# Nanobody substitutions against a UBN2_2 domain-containing protein

The nanobody covers a surface formed by the target's N-terminal loop, a neighboring helix that ends in an acidic turn, and part of a later helix. The target is a UBN2_2 domain-containing protein from Rosoideae, possibly a single domain of it. All structures and outcomes here come from computation, and no affinity has been measured.

Target sequence: MNMAFGVNQIATLHGSNFKKWKQDLELCLGMADYDHVLKENPPAALTETSSKSEKSAFKSWHKNNRMSLMIMKRSMSEAVRGGIPESEFAREYLGFIEERFKLSDKAEVGNLLNKLIPMKFDGVGSIREYIMKGIDVAAKLKNLNIPIDDALIVHLVLNSLPDQYSQI

Starting nanobody: EVQVVESGGGLVQPGGSLRLSCAASGFDLFAESARAGWYRQAPGNQHERVAIIKSSGTTRYPDSVKGRFTISRDNAKNTGYLQMNSLKSEDTAVYYCAALDFSAGFTLYWGQGTQVTVSS

This is the structural model for those sequences.
């Protein structure tokens, strides 16, 4: 995917734009120098023997973590934010968001596959309209990031036809 | 309107050097509310941040380029630079100058990029 020229704000996260939202988030957190909290475990807890350097790194990590959480929450609609479990850690919070949107996509993919796989032409009505129905479902699956090869769609539709069409 | 424009890309042999420039207009690249930096993207890869410079002069680099790449600035010209030394074939990518504006919800500006190709 090409980077968009000019201006980019983190798009407000809602039901259909998770991929775009995550890309925007990662670019902006990277430029802010906050993205390390999404990749690294928190520093070890401080002890009486912790150096000044260790204390400073601990404070910086946790500051960057809090900033990243705030940025994520601020970039979400109220409806989406209310459905995400709370966390003190940006990495875990992002994981909850990912699971929410994978689960929603997974359910919709399942619904679409449940329509596509058992499709059969009963011989009533237009075979053209039947084929277009299958193509429409496949297009929706592609939009949910499940690419179905056009050749596979053709095979699925042909296999769903009565034997009288097997020579088409 | 805000613009950032990259220049200085080209074809170079392994071990060679290039200096990229980033000229900005409509935006103070080095304001305290800003970050300037460079991303790169090779075909099929995600964007990789290769350098940032903060208004304080503090710089950050990933391990993949640390010691070879140096970001610098000329505040008077509102221009940033990326000096790339000891170039390797894996540095082949389109390089984008980017500016982050903290003042209005983390707005990121970047240009069209400049191609760097490291090939024998």
């Amino acid at each position: 995917m090409n980077m968009a020229f000019g201006v980019n704000q983190i798009a407000t996260l809602h039901g259909s734009n998770f991929k775009k939202w995550k890309q925007d988030l990662e670019l902006c957190l990277g430029m802010a120098d906050y993205d390390h909290v999404l990749k690294e475990n928190p520093p070890a807890a401080l002890t009486e023997t912790s150096s000044k350097s260790e204390k400073s790194a601990f404070k910086s990590w946790h500051k960057n973590n809090r900033m990243s959480l705030m940025i994520m929450k601020r970039s979400m609609s109220e409806a989406v934010r209310g459905g995400i479990p709370e966390s003190e850690f940006a990495r875990e919070y992002l994981g909850f968001i990912e699971e929410r949107f994978k689960l929603s996509d997974k359910a919709e993919v399942g619904n679409l596959l449940n329509k596509l796989i058992p499709m059969k032409f009963d011989g009533v009505g237009s075979i053209r309209e039947y084929i277009m129905k299958g193509i429409d479902v496949a297009a929706k699956l592609k939009n949910l990031n499940i690419p179905i090869d056009d050749a596979l769609i053709v095979h699925l539709v042909l296999n769903s036809l009565p034997d009288q069409y097997s020579q088409i | 309107e805000v613009q950032v424009v990259e220049s200085g890309g080209g074809l170079v042999q392994p071990g060679g050097s290039l200096r990229l420039s980033c000229a900005a207009s409509g935006f103070d690249l080095f304001a305290e509310s800003a970050r300037a930096g460079w991303y790169r993207q090779a075909p099929g890869n995600q964007h990789e941040r290769v350098a940032i410079i903060k208004s304080s002069g503090t710089t950050r680099y990933p391990d993949s380029v640390k010691g070879r790449f140096t970001i610098s600035r000329d505040n008077a010209k509102n221009t940033g630079y990326l000096q790339m030394n000891s170039l390797k074939s894996e540095d082949t990518a389109v390089y984008y100058c980017a500016a982050l504006d903290f003042s209005a919800g983390f707005t990121l500006y970047w240009g069209q990029g400049t191609q760097v190709t490291v090939s024998s």

Numbering runs sequentially along each chain and follows no antibody scheme. In the starting model, binder R35, Y39, I52, A98, L100 and L108 surround target M31, while binder R49, K54 and R60 form salt bridges with target D33. The end of CDR3 lies along the target's N-terminal loop. Each design is made from and compared with the parent, meaning the best design so far. All substitutions are in the binder.

## A104L and L108H

With A104L and L108H, both in CDR3, predicted affinity falls sharply. In the parent, A104 makes a backbone hydrogen bond to target Q9, and L108 pairs its backbone with target N8 while resting against L27, C28 and M31. The variant cannot be placed reliably on the target. Polar histidine may suit that patch poorly, but its effect cannot be separated from that of the larger residue at 104.

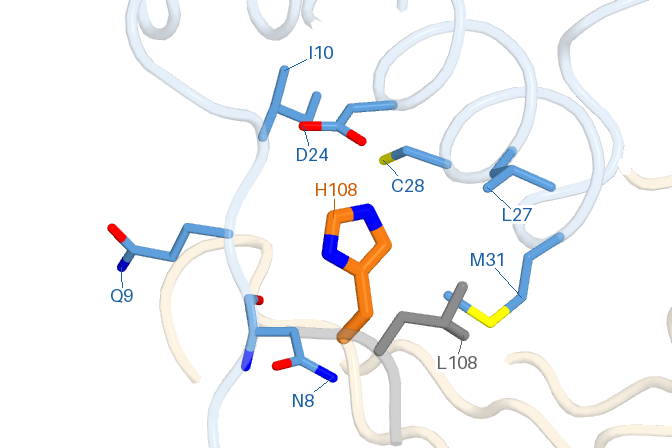
L108H near target N8, L27, C28 and M31, with the old side chain in gray, the new one in orange and target residues in blue. Each close-up shows one of several predicted models, with close polar atoms joined by dashes; the description keeps to bonds found in a majority of the models.

## D28T, A34P, A36M and L108Y

The combination of D28T, A34P, A36M and L108Y is computed to be unfavorable. The three CDR1 positions have little or no target contact before or after. Y108 keeps the backbone bond to target N8 and reaches M3 and Q9, but gives up leucine's contact with M31. Binder H47 also loses its packing against target L27. The cost could come from this rearrangement or from a change in CDR1 shape, and the parent stays.

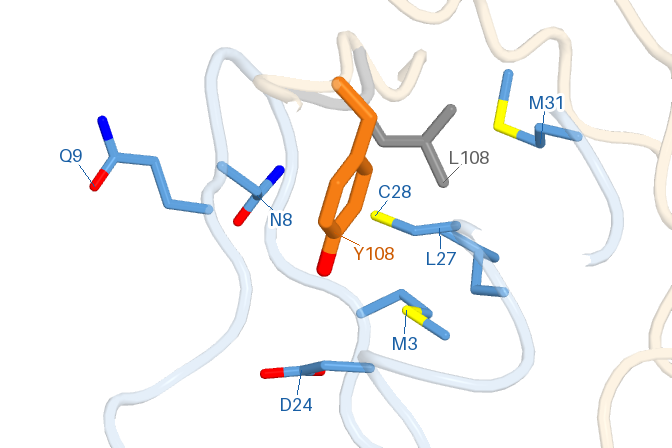
L108Y among target M3, N8, Q9, L27, C28 and M31.

## G105D and F106Y

Predicted affinity rises with G105D and F106Y in CDR3. Where glycine only grazes target R74, D105 forms a salt bridge with it. Y106 retains the ring's contacts with target Y34 and I71 and adds C28, while binder R35 gains hydrogen bonds to the backbone of target M31 and A32. Charge pairing and wider packing are both plausible contributors, though this design isolates neither. Both substitutions are carried forward.

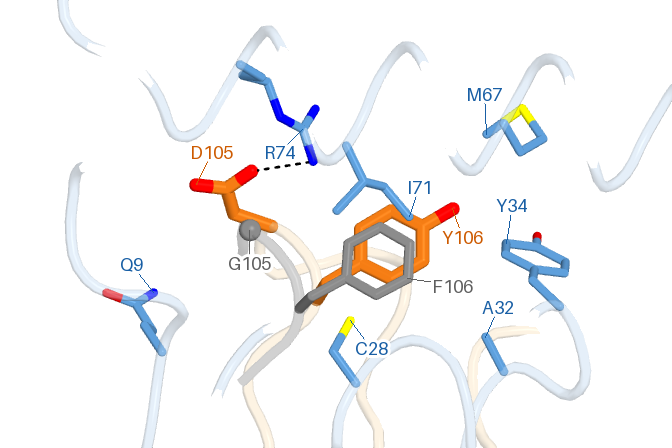
F106Y and G105D with target C28, Y34, I71 and R74.

## R35Y, A104Q, D105Y and Y109Q

Together, R35Y, A104Q, D105Y and Y109Q are expected to hurt badly. They remove the arginine that bonds to the backbone of target M31 and A32, the charge facing R74, and the ring lying against V7. Binder A104 has only marginal contact in this parent. No dependable complex emerges, so the loss cannot be assigned to one position.

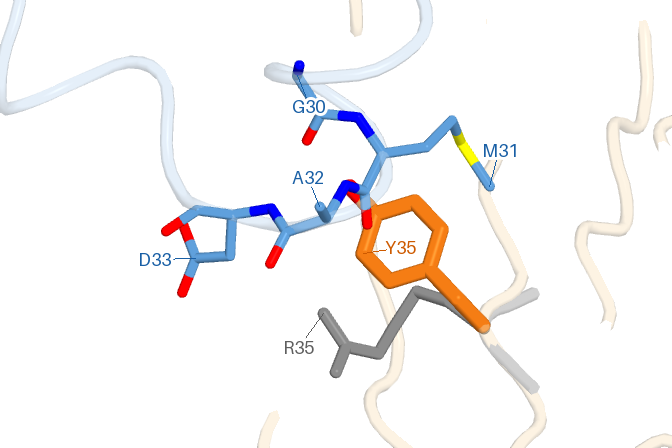
R35Y laid onto the parent's pose, beside target G30, M31, A32 and D33.

## R60N and Y109L

The modelled interaction gets much weaker with R60N and Y109L. The parent's R60, in CDR2, pairs with target D33, and a short, neutral asparagine cannot replace that salt bridge. Leucine at 109 remains hydrophobic but lacks the flat face that tyrosine offers target V7. Either loss could matter, and the variant's binding geometry is too uncertain to tell.

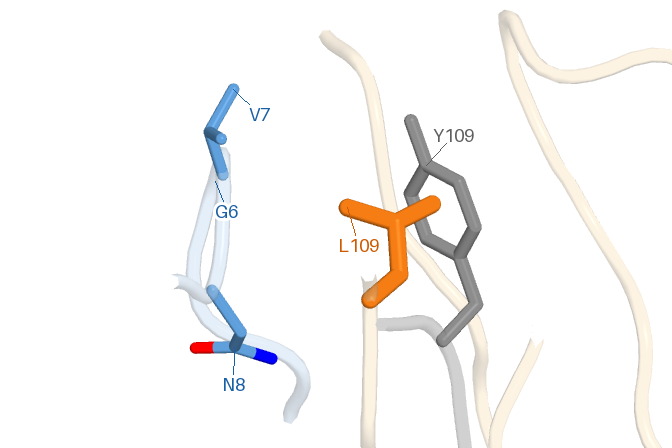
Y109L beside target G6, V7 and N8.

## R35T, I52R, L100R and Y106F

For R35T, I52R, L100R and Y106F, the predicted effect is strongly negative. In the parent, R35, I52 and L100 all touch target M31, and Y106 lies against C28, Y34 and I71. The new contacts cannot be read with confidence. Two long, charged arginines near a methionine are a likely liability, since burying them would cost their contact with water.

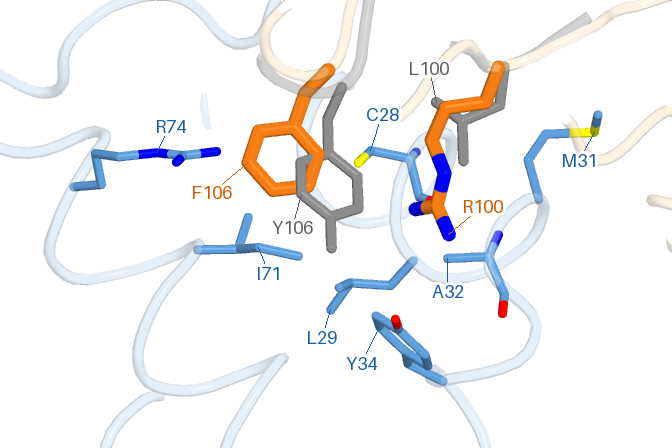
Y106F and L100R overlaid on the parent's pose, with target C28, M31, A32, Y34 and I71.

## G37R, I52L, A98G and L100F

Predicted affinity falls steeply with G37R, I52L, A98G and L100F. All four positions border target M31 in the parent, G37 only lightly. Arginine and phenylalanine add bulk there and may crowd the methionine out. With no reliable pose for the variant, that remains an inference, and the two milder substitutions cannot be judged separately.

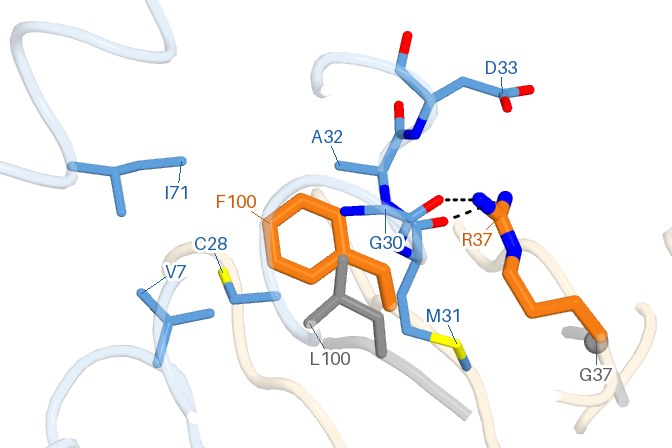
L100F and G37R around target C28, M31 and A32.

## R35I, A36Q, A98G and L108Q

The set R35I, A36Q, A98G and L108Q is computed to be favorable. I35 replaces arginine's hydrogen bonds to the target backbone with nonpolar contact on M31 and A32. Q36 and G98 only brush target M31, and Q108 leaves it while keeping the backbone bond to N8.

The neighbors adjust too. Binder W110 shifts from target L27 to M31, binder Y39 gains target M3, and binder L100 gains target C28, although binder I52 loses M31. The benefit may lie in this repacking as a whole. All four substitutions enter the parent.

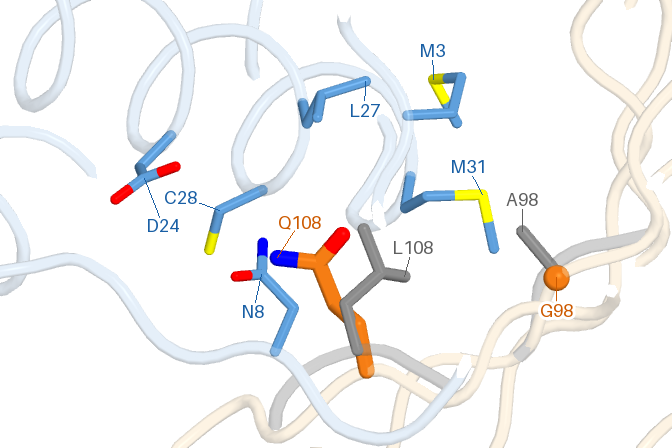
L108Q and A98G with target M3, N8, L27, C28 and M31.

## K54Y, R60I, D105G and Q108Y

K54Y, R60I, D105G and Q108Y make the modelled interaction far weaker. The design gives up both CDR2 salt bridges to target D33 and the one to R74, and it puts a large ring beside N8. It has no trustworthy placement on the target. Lost charge pairing is a reasonable explanation, though the share of each substitution is unknown.

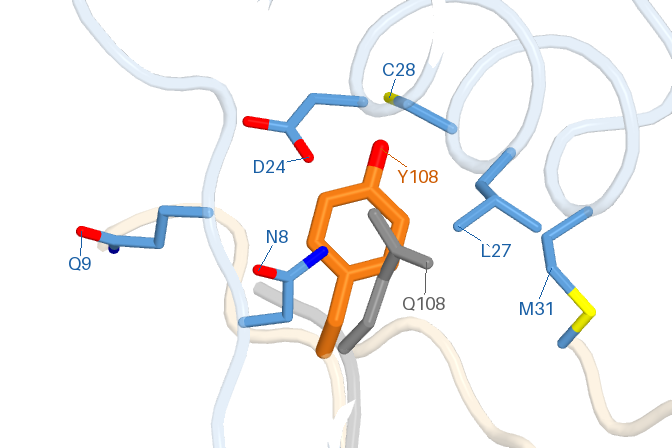
Q108Y superimposed on the parent's pose, near target N8, Q9, L27 and M31.

## Q36Y, G98K, T107I and Q108L

The predicted effect of Q36Y, G98K, T107I and Q108L is large and negative. Positions 36 and 98 lie at the edge of target M31, where lysine would bring both length and charge. Isoleucine at 107 lacks the hydroxyl of threonine, which hydrogen-bonds to target Q9 in the parent. The variant's pose is unresolved, but leucine at 108 is the least suspicious change because earlier parents accommodate it.

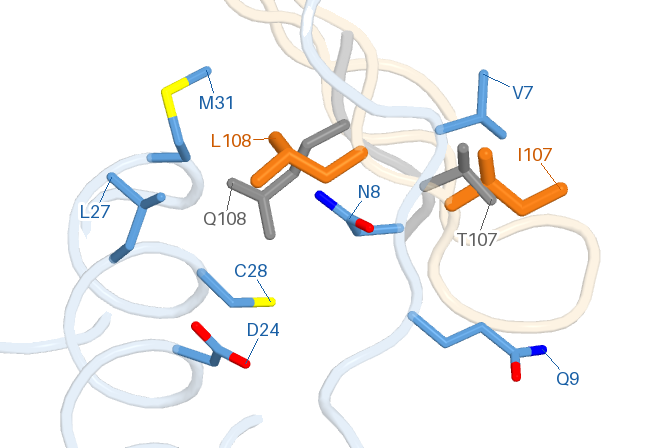
Q108L and T107I alongside target N8, Q9, L27 and M31.

## F102K

On its own, F102K in CDR3 is expected to help. Phenylalanine sits against target A32, whereas lysine makes only glancing contact with Y34 and forms no salt bridge. The contacts do not explain the gain. One possibility is that a flexible, charged side chain suits this edge of the interface better than a hydrophobic ring. K102 is carried forward.

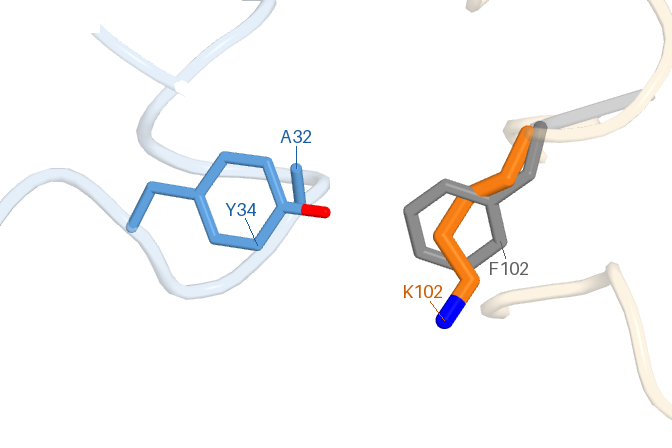
F102K next to target A32 and Y34.

## G37I and Y109I

With G37I and Y109I, predicted affinity falls a long way. G37 lies just within reach of target M31, and Y109 covers target V7. No convincing complex is obtained for the variant. A branched side chain at 37 may take space that the methionine needs, as suspected for arginine, but the loss of the ring at 109 is an equally open explanation.

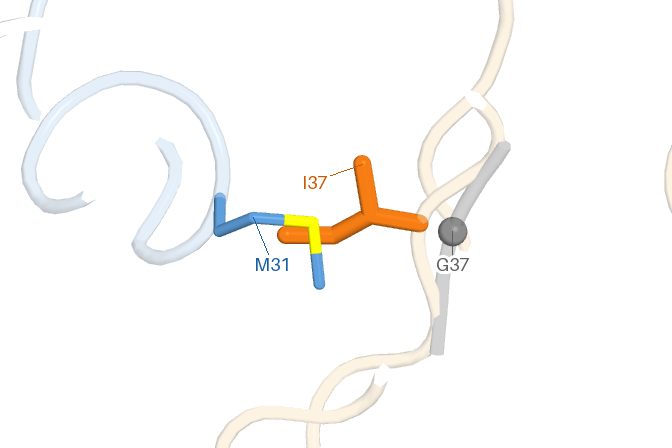
G37I laid onto the parent's pose, beside target M31.

## L100Y

The single substitution L100Y is computed to be highly unfavorable. Tyrosine touches the same target residues as leucine, namely C28, M31 and A32, so the contact partners alone do not account for the result. The likely issue is fit: a rigid ring with a polar tip may sit poorly where a compact aliphatic side chain meets the helix.

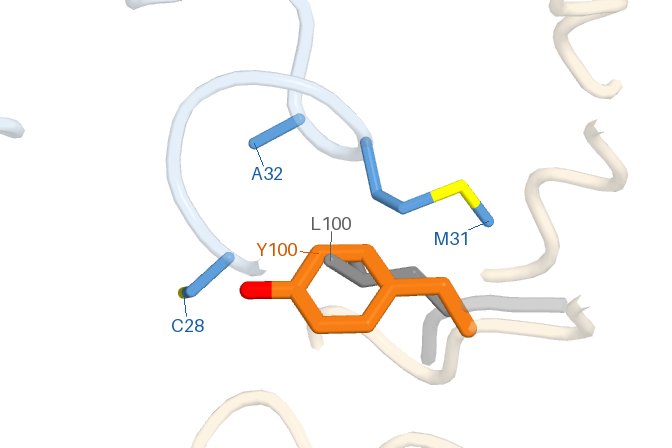
L100Y against target C28, M31 and A32.

## I52T, R60P, L100G and D105F

I52T, R60P, L100G and D105F are expected to hurt severely. In the parent, I52 and R60 engage target D33, L100 meets the helix around M31, and D105 pairs with R74. The variant changes the chemistry at all of these sites, and proline may also distort the strand at 60. Its position on the target is too uncertain to single out a cause.

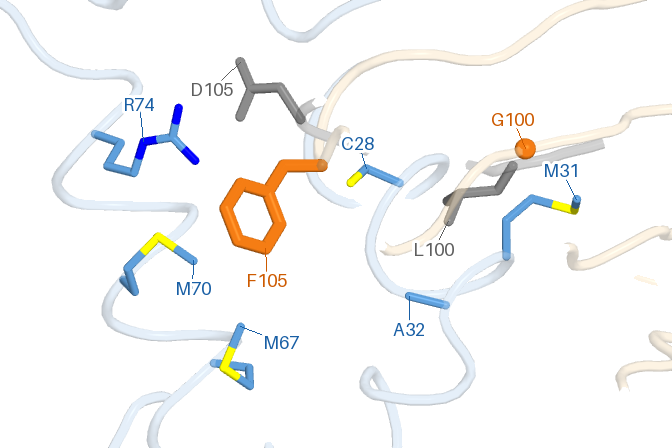
D105F and L100G overlaid on the parent's pose, with target C28, M31, A32 and R74.

## Q108M

Q108M leaves predicted affinity about level. Methionine keeps the backbone bond to target N8 and the contact with L27, and adds C28. Elsewhere, binder Y39 gains a hydrogen bond to the backbone of target L27, and binder R49 and I52 pick up target G30 and M31, respectively. The added contacts bring no clear computed benefit, so the parent retains Q108.

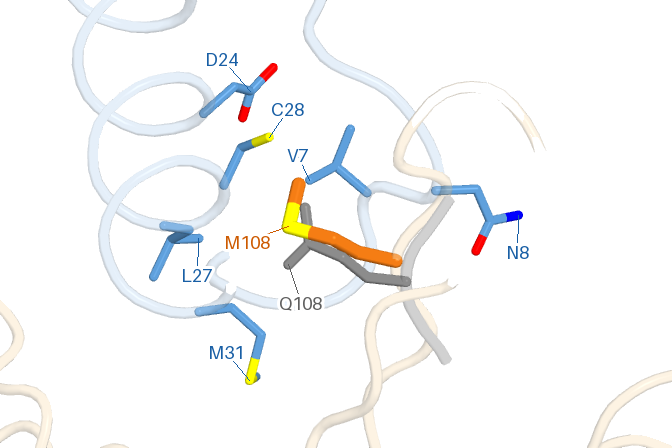
Q108M near target N8, L27, C28 and M31.

## Y106F

The predicted effect of Y106F is roughly neutral. Removing the hydroxyl costs a hydrogen bond to target Y34, but the ring still lies against C28, A32, Y34 and I71 and now reaches M67. Either aromatic residue appears to serve this mostly hydrophobic patch. Y106 stays.

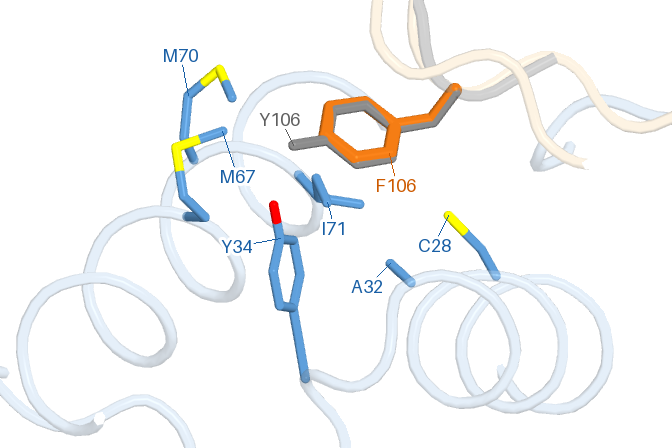
Y106F among target C28, A32, Y34, M67 and I71.

## D105G

The modelled interaction is essentially unchanged by D105G. The salt bridge to target R74 disappears, leaving only faint contact, which suggests that the ion pair barely repays the cost of shedding water. Thus neither G105D nor F106Y is individually needed in this parent, despite their earlier joint gain. D105 is retained.

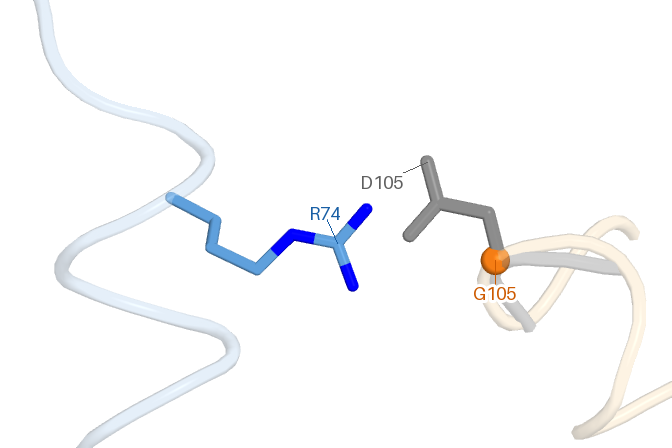
D105G opposite target R74.

## K54L and G98E

Pairing K54L with G98E makes predicted affinity fall sharply. Leucine cannot keep lysine's salt bridge to target D33, and glutamate introduces a charged side chain close to target M31. The model settles on no reliable arrangement, so either or both could be responsible.

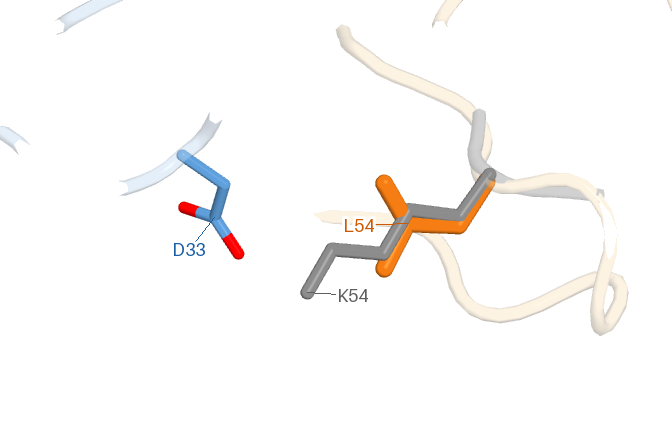
K54L superimposed on the parent's pose, beside target D33.

## The resulting nanobody

The best design overall is the parent established by F102K. It carries R35I, A36Q, A98G, F102K, G105D, F106Y and L108Q. Its predicted interaction is far stronger than that of the start, and its interface is modelled with confidence.

Final sequence: EVQVVESGGGLVQPGGSLRLSCAASGFDLFAESAIQGWYRQAPGNQHERVAIIKSSGTTRYPDSVKGRFTISRDNAKNTGYLQMNSLKSEDTAVYYCGALDKSADYTQYWGQGTQVTVSS

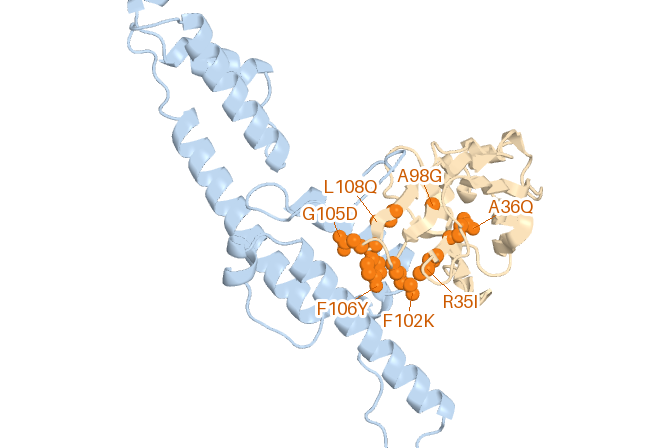
The whole final complex, with the target in pale blue, the binder in pale orange and side chains that differ from the start as orange spheres.

## What this target wants from a binder

The predictions favor a close, uncharged fit around target M31, supplied by binder I35, Y39, L100 and W110, with small residues at 37 and 98. Leucine at 100 has the most direct support, since tyrosine alone causes a large predicted loss. Bulk or charge at 37, 98 and 100 is best avoided, although the evidence for 37 and 98 comes only from combined substitutions.

At target D33, the models favor the basic cluster of binder R49, K54 and R60, with R49 also reaching target D35. Along the target's N-terminal loop, they favor backbone pairing from binder 108 and 110 to N8 and G6, with binder T107 on target Q9 and Y109 on target V7. Every design that replaces K54, R60 or Y109 is computed to be far worse, though always alongside other changes.

Other positions allow more choice. Glutamine and methionine perform alike at 108, whereas histidine and tyrosine appear there only in unfavorable designs. Position 106 accepts phenylalanine or tyrosine against target Y34 and I71, the salt bridge from 105 appears optional, and at 102 the predictions prefer lysine to phenylalanine.